Client: The target is a cyclic nucleotide-binding protein from Mycobacteriaceae: MSERQAARNKADAISKEQEEDAQRLREFNGFAKFSDADRKRVVAAAHRTSTSGPWPLIREQTVSDACYILLSGEAAVYVGQEKIATVGPGEVIGESALKQGKLRGATVTTTGRAEVLHIDRDDLRRLLDEVPALRELIDETVARRVPDAAGE

The starting antibody Fv, numbered sequentially along each chain, is: VH: EVQLLESGGGLVQPGGSLRLSCAASGFTFSLYLMSWVRQAPGKGLEWVSAIINIDDNTYYADSVKGRFTISRDNSKNTLYLQMNSLRAEDTAVYYCVKDNMFPPDDDDDDFYSWGRGTTVTVSS VL: QSVLTQPPSVSEAPGQRVTIACSGSSSYISIPGVSWYQQLPGKAPTLLIYYNDERPSGVSDRFSGSKSGTSASLAISGLQSEDEADYYCAAPDHIRQTWVFGGGTKVTVL

Predicted starting complex, target first:
Amino acid sequence: MSERQAARNKADAISKEQEEDAQRLREFNGFAKFSDADRKRVVAAAHRTSTSGPWPLIREQTVSDACYILLSGEAAVYVGQEKIATVGPGEVIGESALKQGKLRGATVTTTGRAEVLHIDRDDLRRLLDEVPALRELIDETVARRVPDAAGE
Amino acid sequence: EVQLLESGGGLVQPGGSLRLSCAASGFTFSLYLMSWVRQAPGKGLEWVSAIINIDDNTYYADSVKGRFTISRDNSKNTLYLQMNSLRAEDTAVYYCVKDNMFPPDDDDDDFYSWGRGTTVTVSS
Amino acid sequence: QSVLTQPPSVSEAPGQRVTIACSGSSSYISIPGVSWYQQLPGKAPTLLIYYNDERPSGVSDRFSGSKSGTSASLAISGLQSEDEADYYCAAPDHIRQTWVFGGGTKVTVL
Repeated sequence: MSERQAARNKADAISKEQEEDAQRLREFNGFAKFSDADRKRVVAAAHRTSTSGPWPLIREQTVSDACYILLSGEAAVYVGQEKIATVGPGEVIGESALKQGKLRGATVTTTGRAEVLHIDRDDLRRLLDEVPALRELIDETVARRVPDAAGE
Repeated sequence: EVQLLESGGGLVQPGGSLRLSCAASGFTFSLYLMSWVRQAPGKGLEWVSAIINIDDNTYYADSVKGRFTISRDNSKNTLYLQMNSLRAEDTAVYYCVKDNMFPPDDDDDDFYSWGRGTTVTVSS
Repeated sequence: QSVLTQPPSVSEAPGQRVTIACSGSSSYISIPGVSWYQQLPGKAPTLLIYYNDERPSGVSDRFSGSKSGTSASLAISGLQSEDEADYYCAAPDHIRQTWVFGGGTKVTVL
């Protein structure tokens, strides 16, 4: 098998994974009203990863650098040592990461097996320009978030 | 100023045990993930274990699982590594490392998140 | 087995530029991003780059990092004799719940 054929086979596998992720986003209320093309833009800008057990995604008092979309599993939100909330599938984690100079207000840790889409800061900024529906979802999430959830 | 000071290294026979300690100062110890990283003579860096600040969840490299136990005592600002059933391949300098996953939290100049290391030699 | 691959050595004349590649063998290398460490002979490692391209205060702008896909690079411009050291890339592996280092690259100034 040539090096080009091997690279093409990898690209096909990533594209299939992205199609699966786009279909999963369709099942979540916040993403169901996106167009099919916009959901594909979101997953194309994201990197899928998973955890097999509890795993830290965000530590409080660090510089905001990315956001996550939880595809499956659960995450717990901590301030200090106190669990203050849980996050379920379809929810956006760390959406306030784009605010200038804002430190993370909480630590977020998956509680077990979980799948997430990770979108880094630069990709998120570009994506928000390309997909107005995502900007609207982020703005609604920020406006709706409980104020005493440590300013995320 | 962040300071990490490892101790407890030494010469031990195969099958023996050692407990390493890392005294930490200059930061709020309880908020940080802490790790052990080792380096065998003439070799590269190998991550050994980590403990996070939430529920003291612990993580281990496959090479040490079941033999090593990481722990911390936040009241003493001290990280520990209990090493049991030691083998010759565990011979290395062991470094205590502050939070090697998340970026610094502001403009402070804590560029040195590693201790100076403590040497473990496993030899018959 | 290392999931991050680096060339074992690179060398160049003073004043030149070297680039060290760090290639992933796993698709799950970079959250929050690749870091780079310098280890001078007989010393503990020190952080050069985090989040792919951020420099801590006090690190010379002769050092720069970048990442594209599952590959990362460290570049050293204006190579000086004090840059002779071993350089390691590092990243978390979220699937295996481990942290991984590249095999290291020795930089020699000719």

Consultant: Every structure and outcome here is predicted, and none is measured.

Client: The first trial changes VH I to L at position 54, and VL Q to S at 97, T to L at 98 and W to R at 99. Tighter or looser than the starting baseline?

Consultant: Much looser, by prediction, with no reliable pose. In the baseline, VL Q97 hydrogen-bonds to target S52, G53 and P54, and VL W99 lies against target W55. Replacing that ring with a charge may hurt, but no change is isolated.

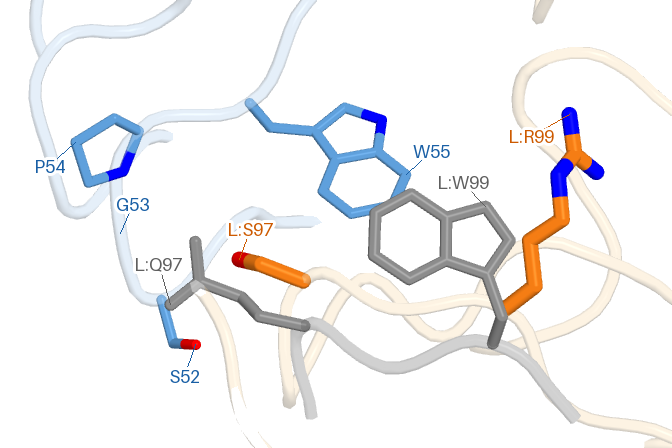
VL changes Q to S at 97 and W to R at 99 near target S52 to W55, with old side chains gray, new ones orange and the target blue. In every panel, a dashed line is a polar contact in that particular model; the text goes by what most predictions agree on, which may be fewer bonds.

Client: What's the verdict on VH L to D at position 31 and Y to H at 32, with VL Y to V at 28?

Consultant: Strongly unfavourable: predicted binding weakens and the pose is uncertain. Originally VH Y32 rests against target R59, VH L31 grazes it, and VL Y28 has no lasting contact. An acid near arginine is apparently not enough here.

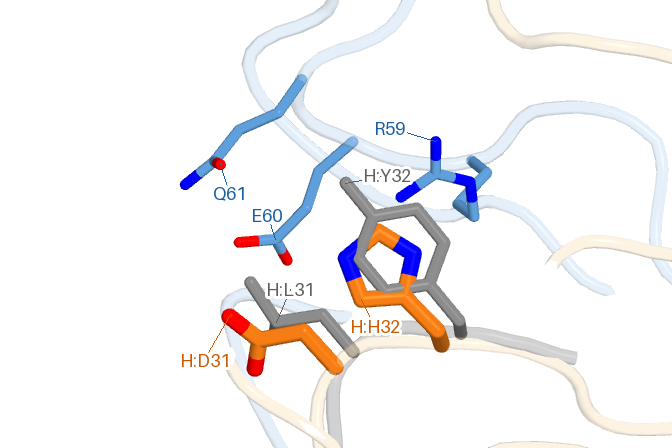
VH changes L to D at 31 and Y to H at 32, overlaid on the earlier pose near target R59, E60 and Q61.

Client: Does VL P to G at position 32, with Y to E at 51, improve binding?

Consultant: No, predicted binding declines sharply, without a dependable pose. Both original residues only brush target D65. Glutamate might repel that acid, and glycine might loosen CDR-L1.

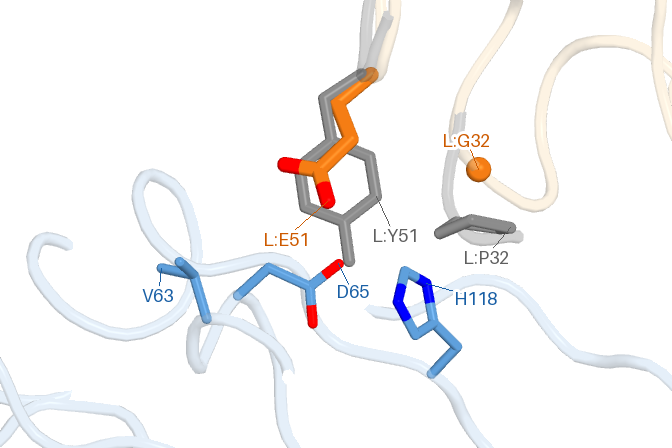
VL changes Y to E at 51 and P to G at 32, overlaid on the earlier pose near target V63, D65 and H118.

Client: Is VH N to W at position 53, with VL I to F at 31, tighter or looser?

Consultant: Much tighter, as modelled, and it becomes the baseline. VH W53 keeps the backbone hydrogen bond to target Q81 and adds contact with R59 and T107. VL F31 meets target L57 and Y68, where isoleucine met H118. The larger rings probably bury more surface, though their shares are inseparable.

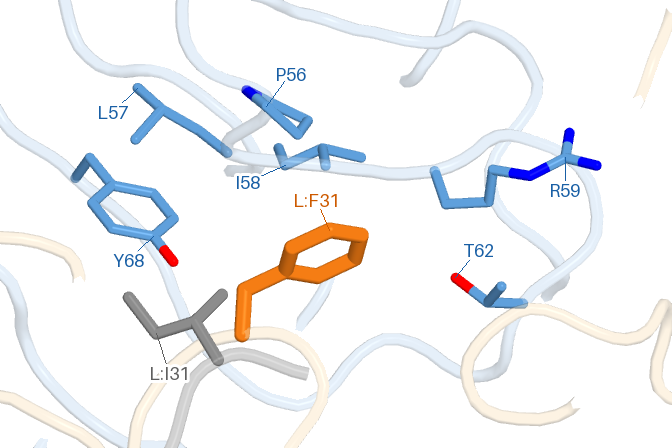
VL I to F at 31 near target L57 and Y68, with the old binder overlaid on the new pose.

Client: Your verdict on VH D to E at position 55 and P to F at 103, with VL H to P at 94 and I to S at 95?

Consultant: Favourable: predicted binding improves, so all four carry forward. VH F103 covers target P56 through R59, where proline only grazed T62, and VH E55 hydrogen-bonds to target Y78. VL S95 gains backbone hydrogen bonds to target S50 and S52. VL P94 stays against target T49 and W55, giving up histidine's hydrogen bond.

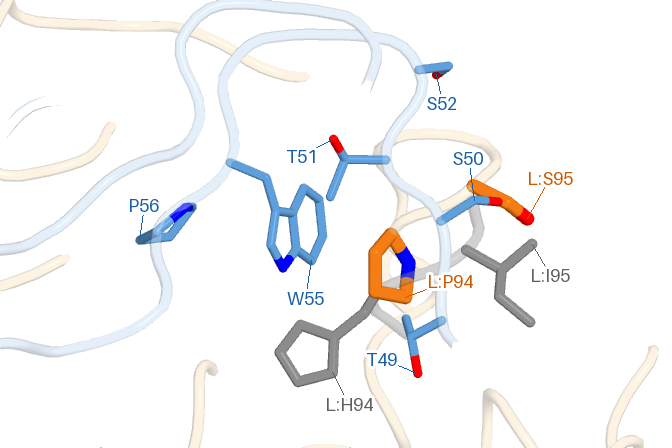
VL changes H to P at 94 and I to S at 95 beside target T49 to S52 and W55.

Client: Does binding improve with VH Y to K at position 59 and F to L at 102, plus VL Y to K at 51?

Consultant: Yes, it is predicted to, giving a new baseline. VL K51 turns a hydrogen bond with target D65 into a salt bridge, plausibly a better charge match. VH L102 reaches target W55, while VH K59 leaves it but still bonds to the target's P54 backbone. VH D105 also pairs with target R59.

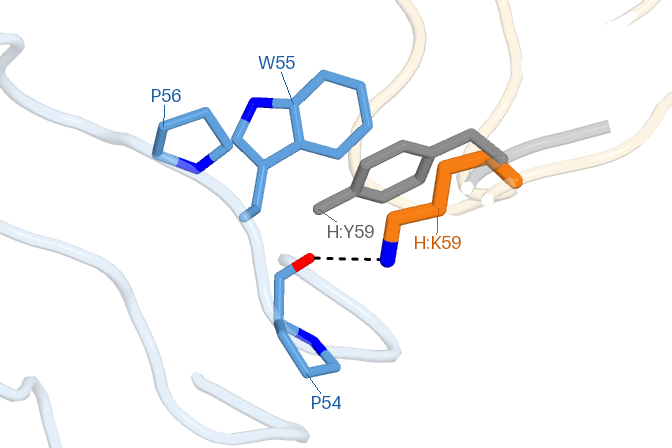
VH Y to K at 59 beside target P54, W55 and P56.

Client: Tighter or looser with VH E to Y at position 55 and F to L at 103, plus VL F to Y at 31?

Consultant: Far looser, in the prediction. VH Y55 still engages target Y78, but VH L103 trades the ring's broad contact for a backbone hydrogen bond to target R59. VL Y31 loses target Y68, and the salt bridge to target D65 disappears.

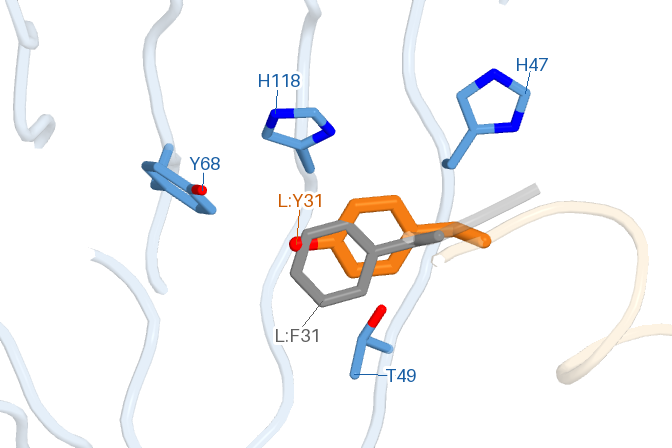
VL F to Y at 31 among target H47, T49, Y68 and H118.

Client: And the verdict on VH L to Q at position 31 and F to M at 103, with VL S to L at 95?

Consultant: Unfavourable, with much weaker predicted binding. VH Q31 leaves target E60 and Q61, and VH M103 retains only R59, suggesting a flexible chain substitutes poorly for the ring. VL L95 preserves its backbone bonds, but the bridge to target D65 breaks.

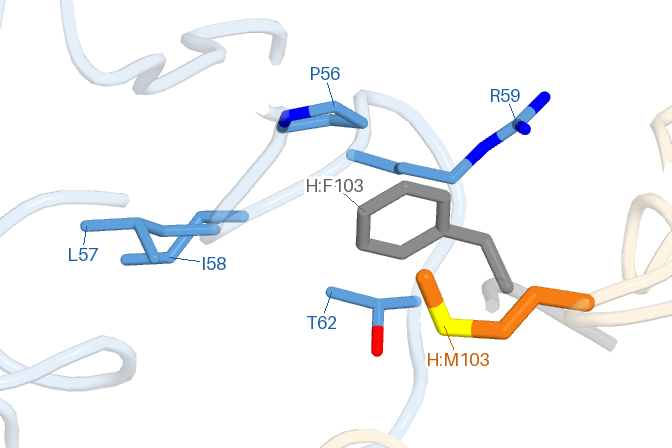
VH F to M at 103 beside target P56 to R59.

Client: Is binding better with VH I to F at position 52, F to Y at 103 and D to Y at 105, plus VL P to Q at 94?

Consultant: No, expected binding drops steeply. VH Y103 keeps the ring's contacts and VH F52 adds target W55, but VH Y105 cannot form the salt bridge to target R59. VL Q94 loses target T49, T51 and a backbone bond to S52, perhaps because proline shaped CDR-L3. The bridge to target D65 also goes.

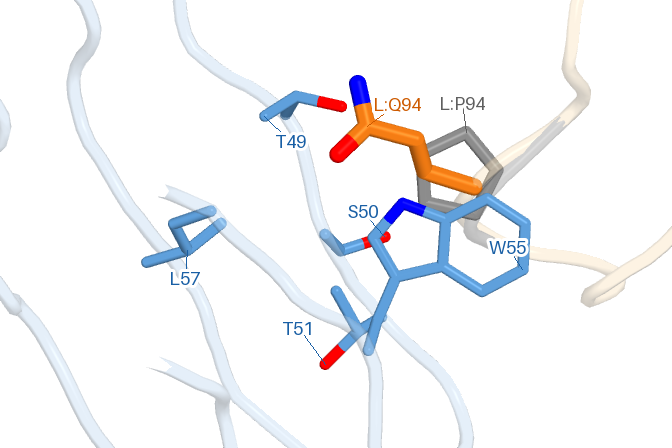
VL P to Q at 94 near target T49, T51 and W55.

Client: Tighter or looser with VH E to D at position 55 and VL Q to S at 97?

Consultant: Neither; predicted affinity roughly matches the baseline, which stays. The shorter acid still bonds to target Y78. VL S97 swaps contact with target S52, G53 and W55 for hydrogen bonds to S52, so this serine alone probably doesn't explain the first trial.

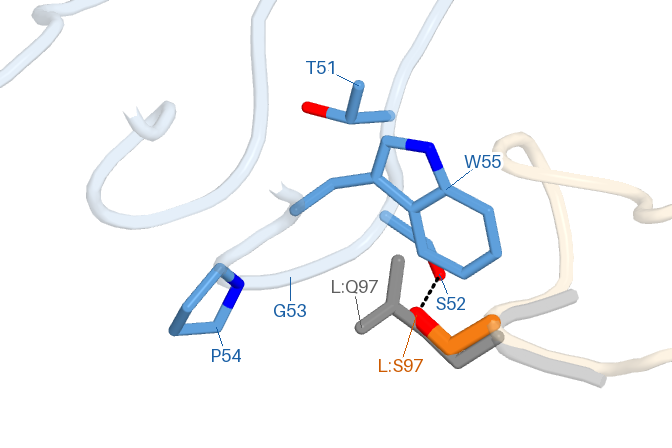
VL Q to S at 97 beside target S52, G53 and W55.

Client: What about VH F to W at position 103, with VL S to F at 27, K to M at 51 and S to N at 95?

Consultant: Unfavourable: computed binding weakens. VH W103, though larger, loses target L57 and I58, and uncharged VL M51 releases target D65. VL N95 keeps its backbone bonds, while VL position 27 still makes no consistent contact.

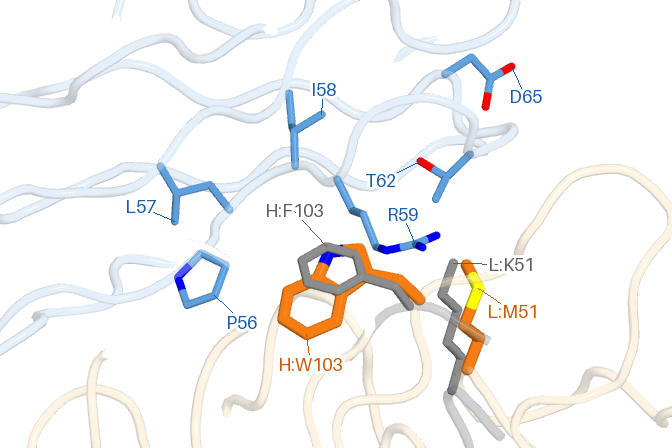
VH F to W at 103 and VL K to M at 51 near target P56 to R59 and D65.

Client: Does binding improve with VH L to N at position 31, W to N at 53 and F to P at 103, plus VL W to I at 99?

Consultant: No, predicted binding falls greatly, and no trustworthy pose emerges. Three rings go at once, two from around target P56 and R59 and one from target W55, probably stripping much of the nonpolar contact.

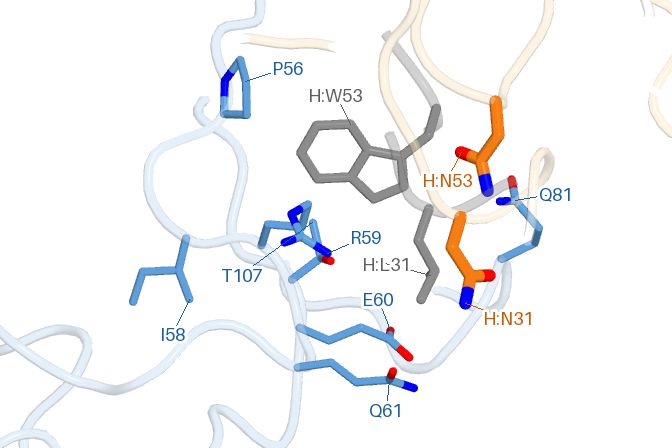
VH changes W to N at 53 and L to N at 31, overlaid on the earlier pose near target R59, Q61 and T107.

Client: Tighter or looser with VH L to I at position 102 and VL W to P at 99?

Consultant: Much looser, as predicted, and the pose moves. Both original residues press against target W55; isoleucine only skims it and proline loses it. Other residues move onto W55, apparently without compensating.

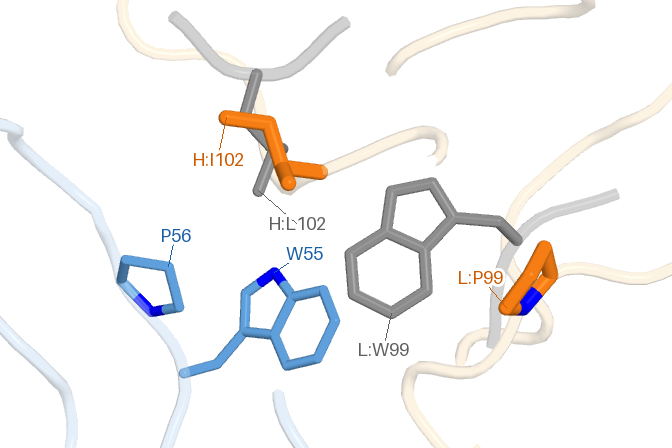
VH L to I at 102 and VL W to P at 99 near target W55 and P56.

Client: The verdict on VH L to N at position 31, W to N at 53, E to G at 55 and F to P at 103?

Consultant: Unfavourable, with weaker predicted binding in a different pose. VH N53 moves to target S50 through S52, VH N31 bonds to target R113, VH G55 leaves target Y78, and VH P103 disengages. The lost rings may have helped fix the orientation.

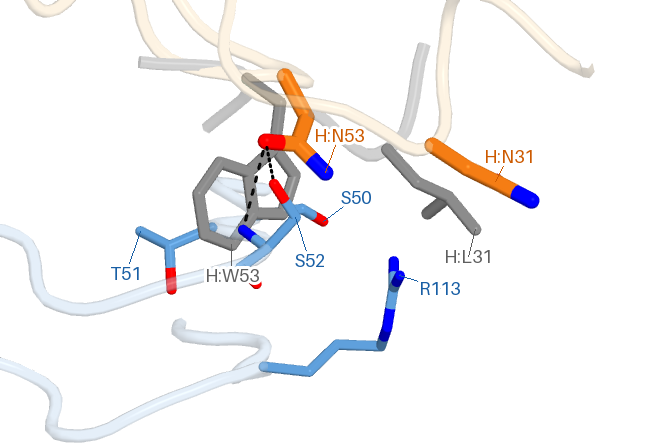
VH changes W to N at 53 and L to N at 31 near target S50 to S52 and R113, with the old binder overlaid on the new pose.

Client: Which design is best overall?

Consultant: The sixth trial's, with a confidently modelled interface and predicted binding far above the start: VH: EVQLLESGGGLVQPGGSLRLSCAASGFTFSLYLMSWVRQAPGKGLEWVSAIIWIEDNTKYADSVKGRFTISRDNSKNTLYLQMNSLRAEDTAVYYCVKDNMLFPDDDDDDFYSWGRGTTVTVSS VL: QSVLTQPPSVSEAPGQRVTIACSGSSSYISFPGVSWYQQLPGKAPTLLIYKNDERPSGVSDRFSGSKSGTSASLAISGLQSEDEADYYCAAPDPSRQTWVFGGGTKVTVL

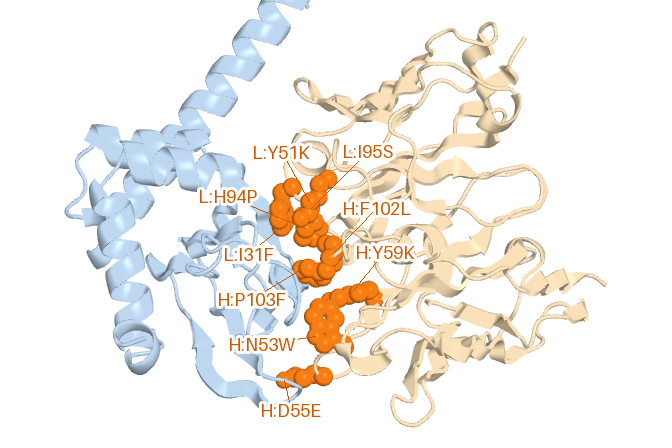
The final complex, target pale blue and binder pale orange, with changed side chains as orange spheres.

Client: What does this target want?

Consultant: The predictions favour nonpolar cover for target W55 through R59: VL W99 and VH L102 against W55, and the rings of VH W53 and F103 around P56 and R59. They also favour VL F31 near target Y68, and VL P94 and S95 pairing with the target's backbone at S50 and S52.

Charges are best matched, with VL K51 facing target D65 and VH D105 facing target R59. VH position 55 appears to accept either acid, and VL 97 glutamine or serine. Avoid shrinking the rings, enlarging VH F103 or removing those salt bridges, remembering that every trial combines changes, so each preference is an inference.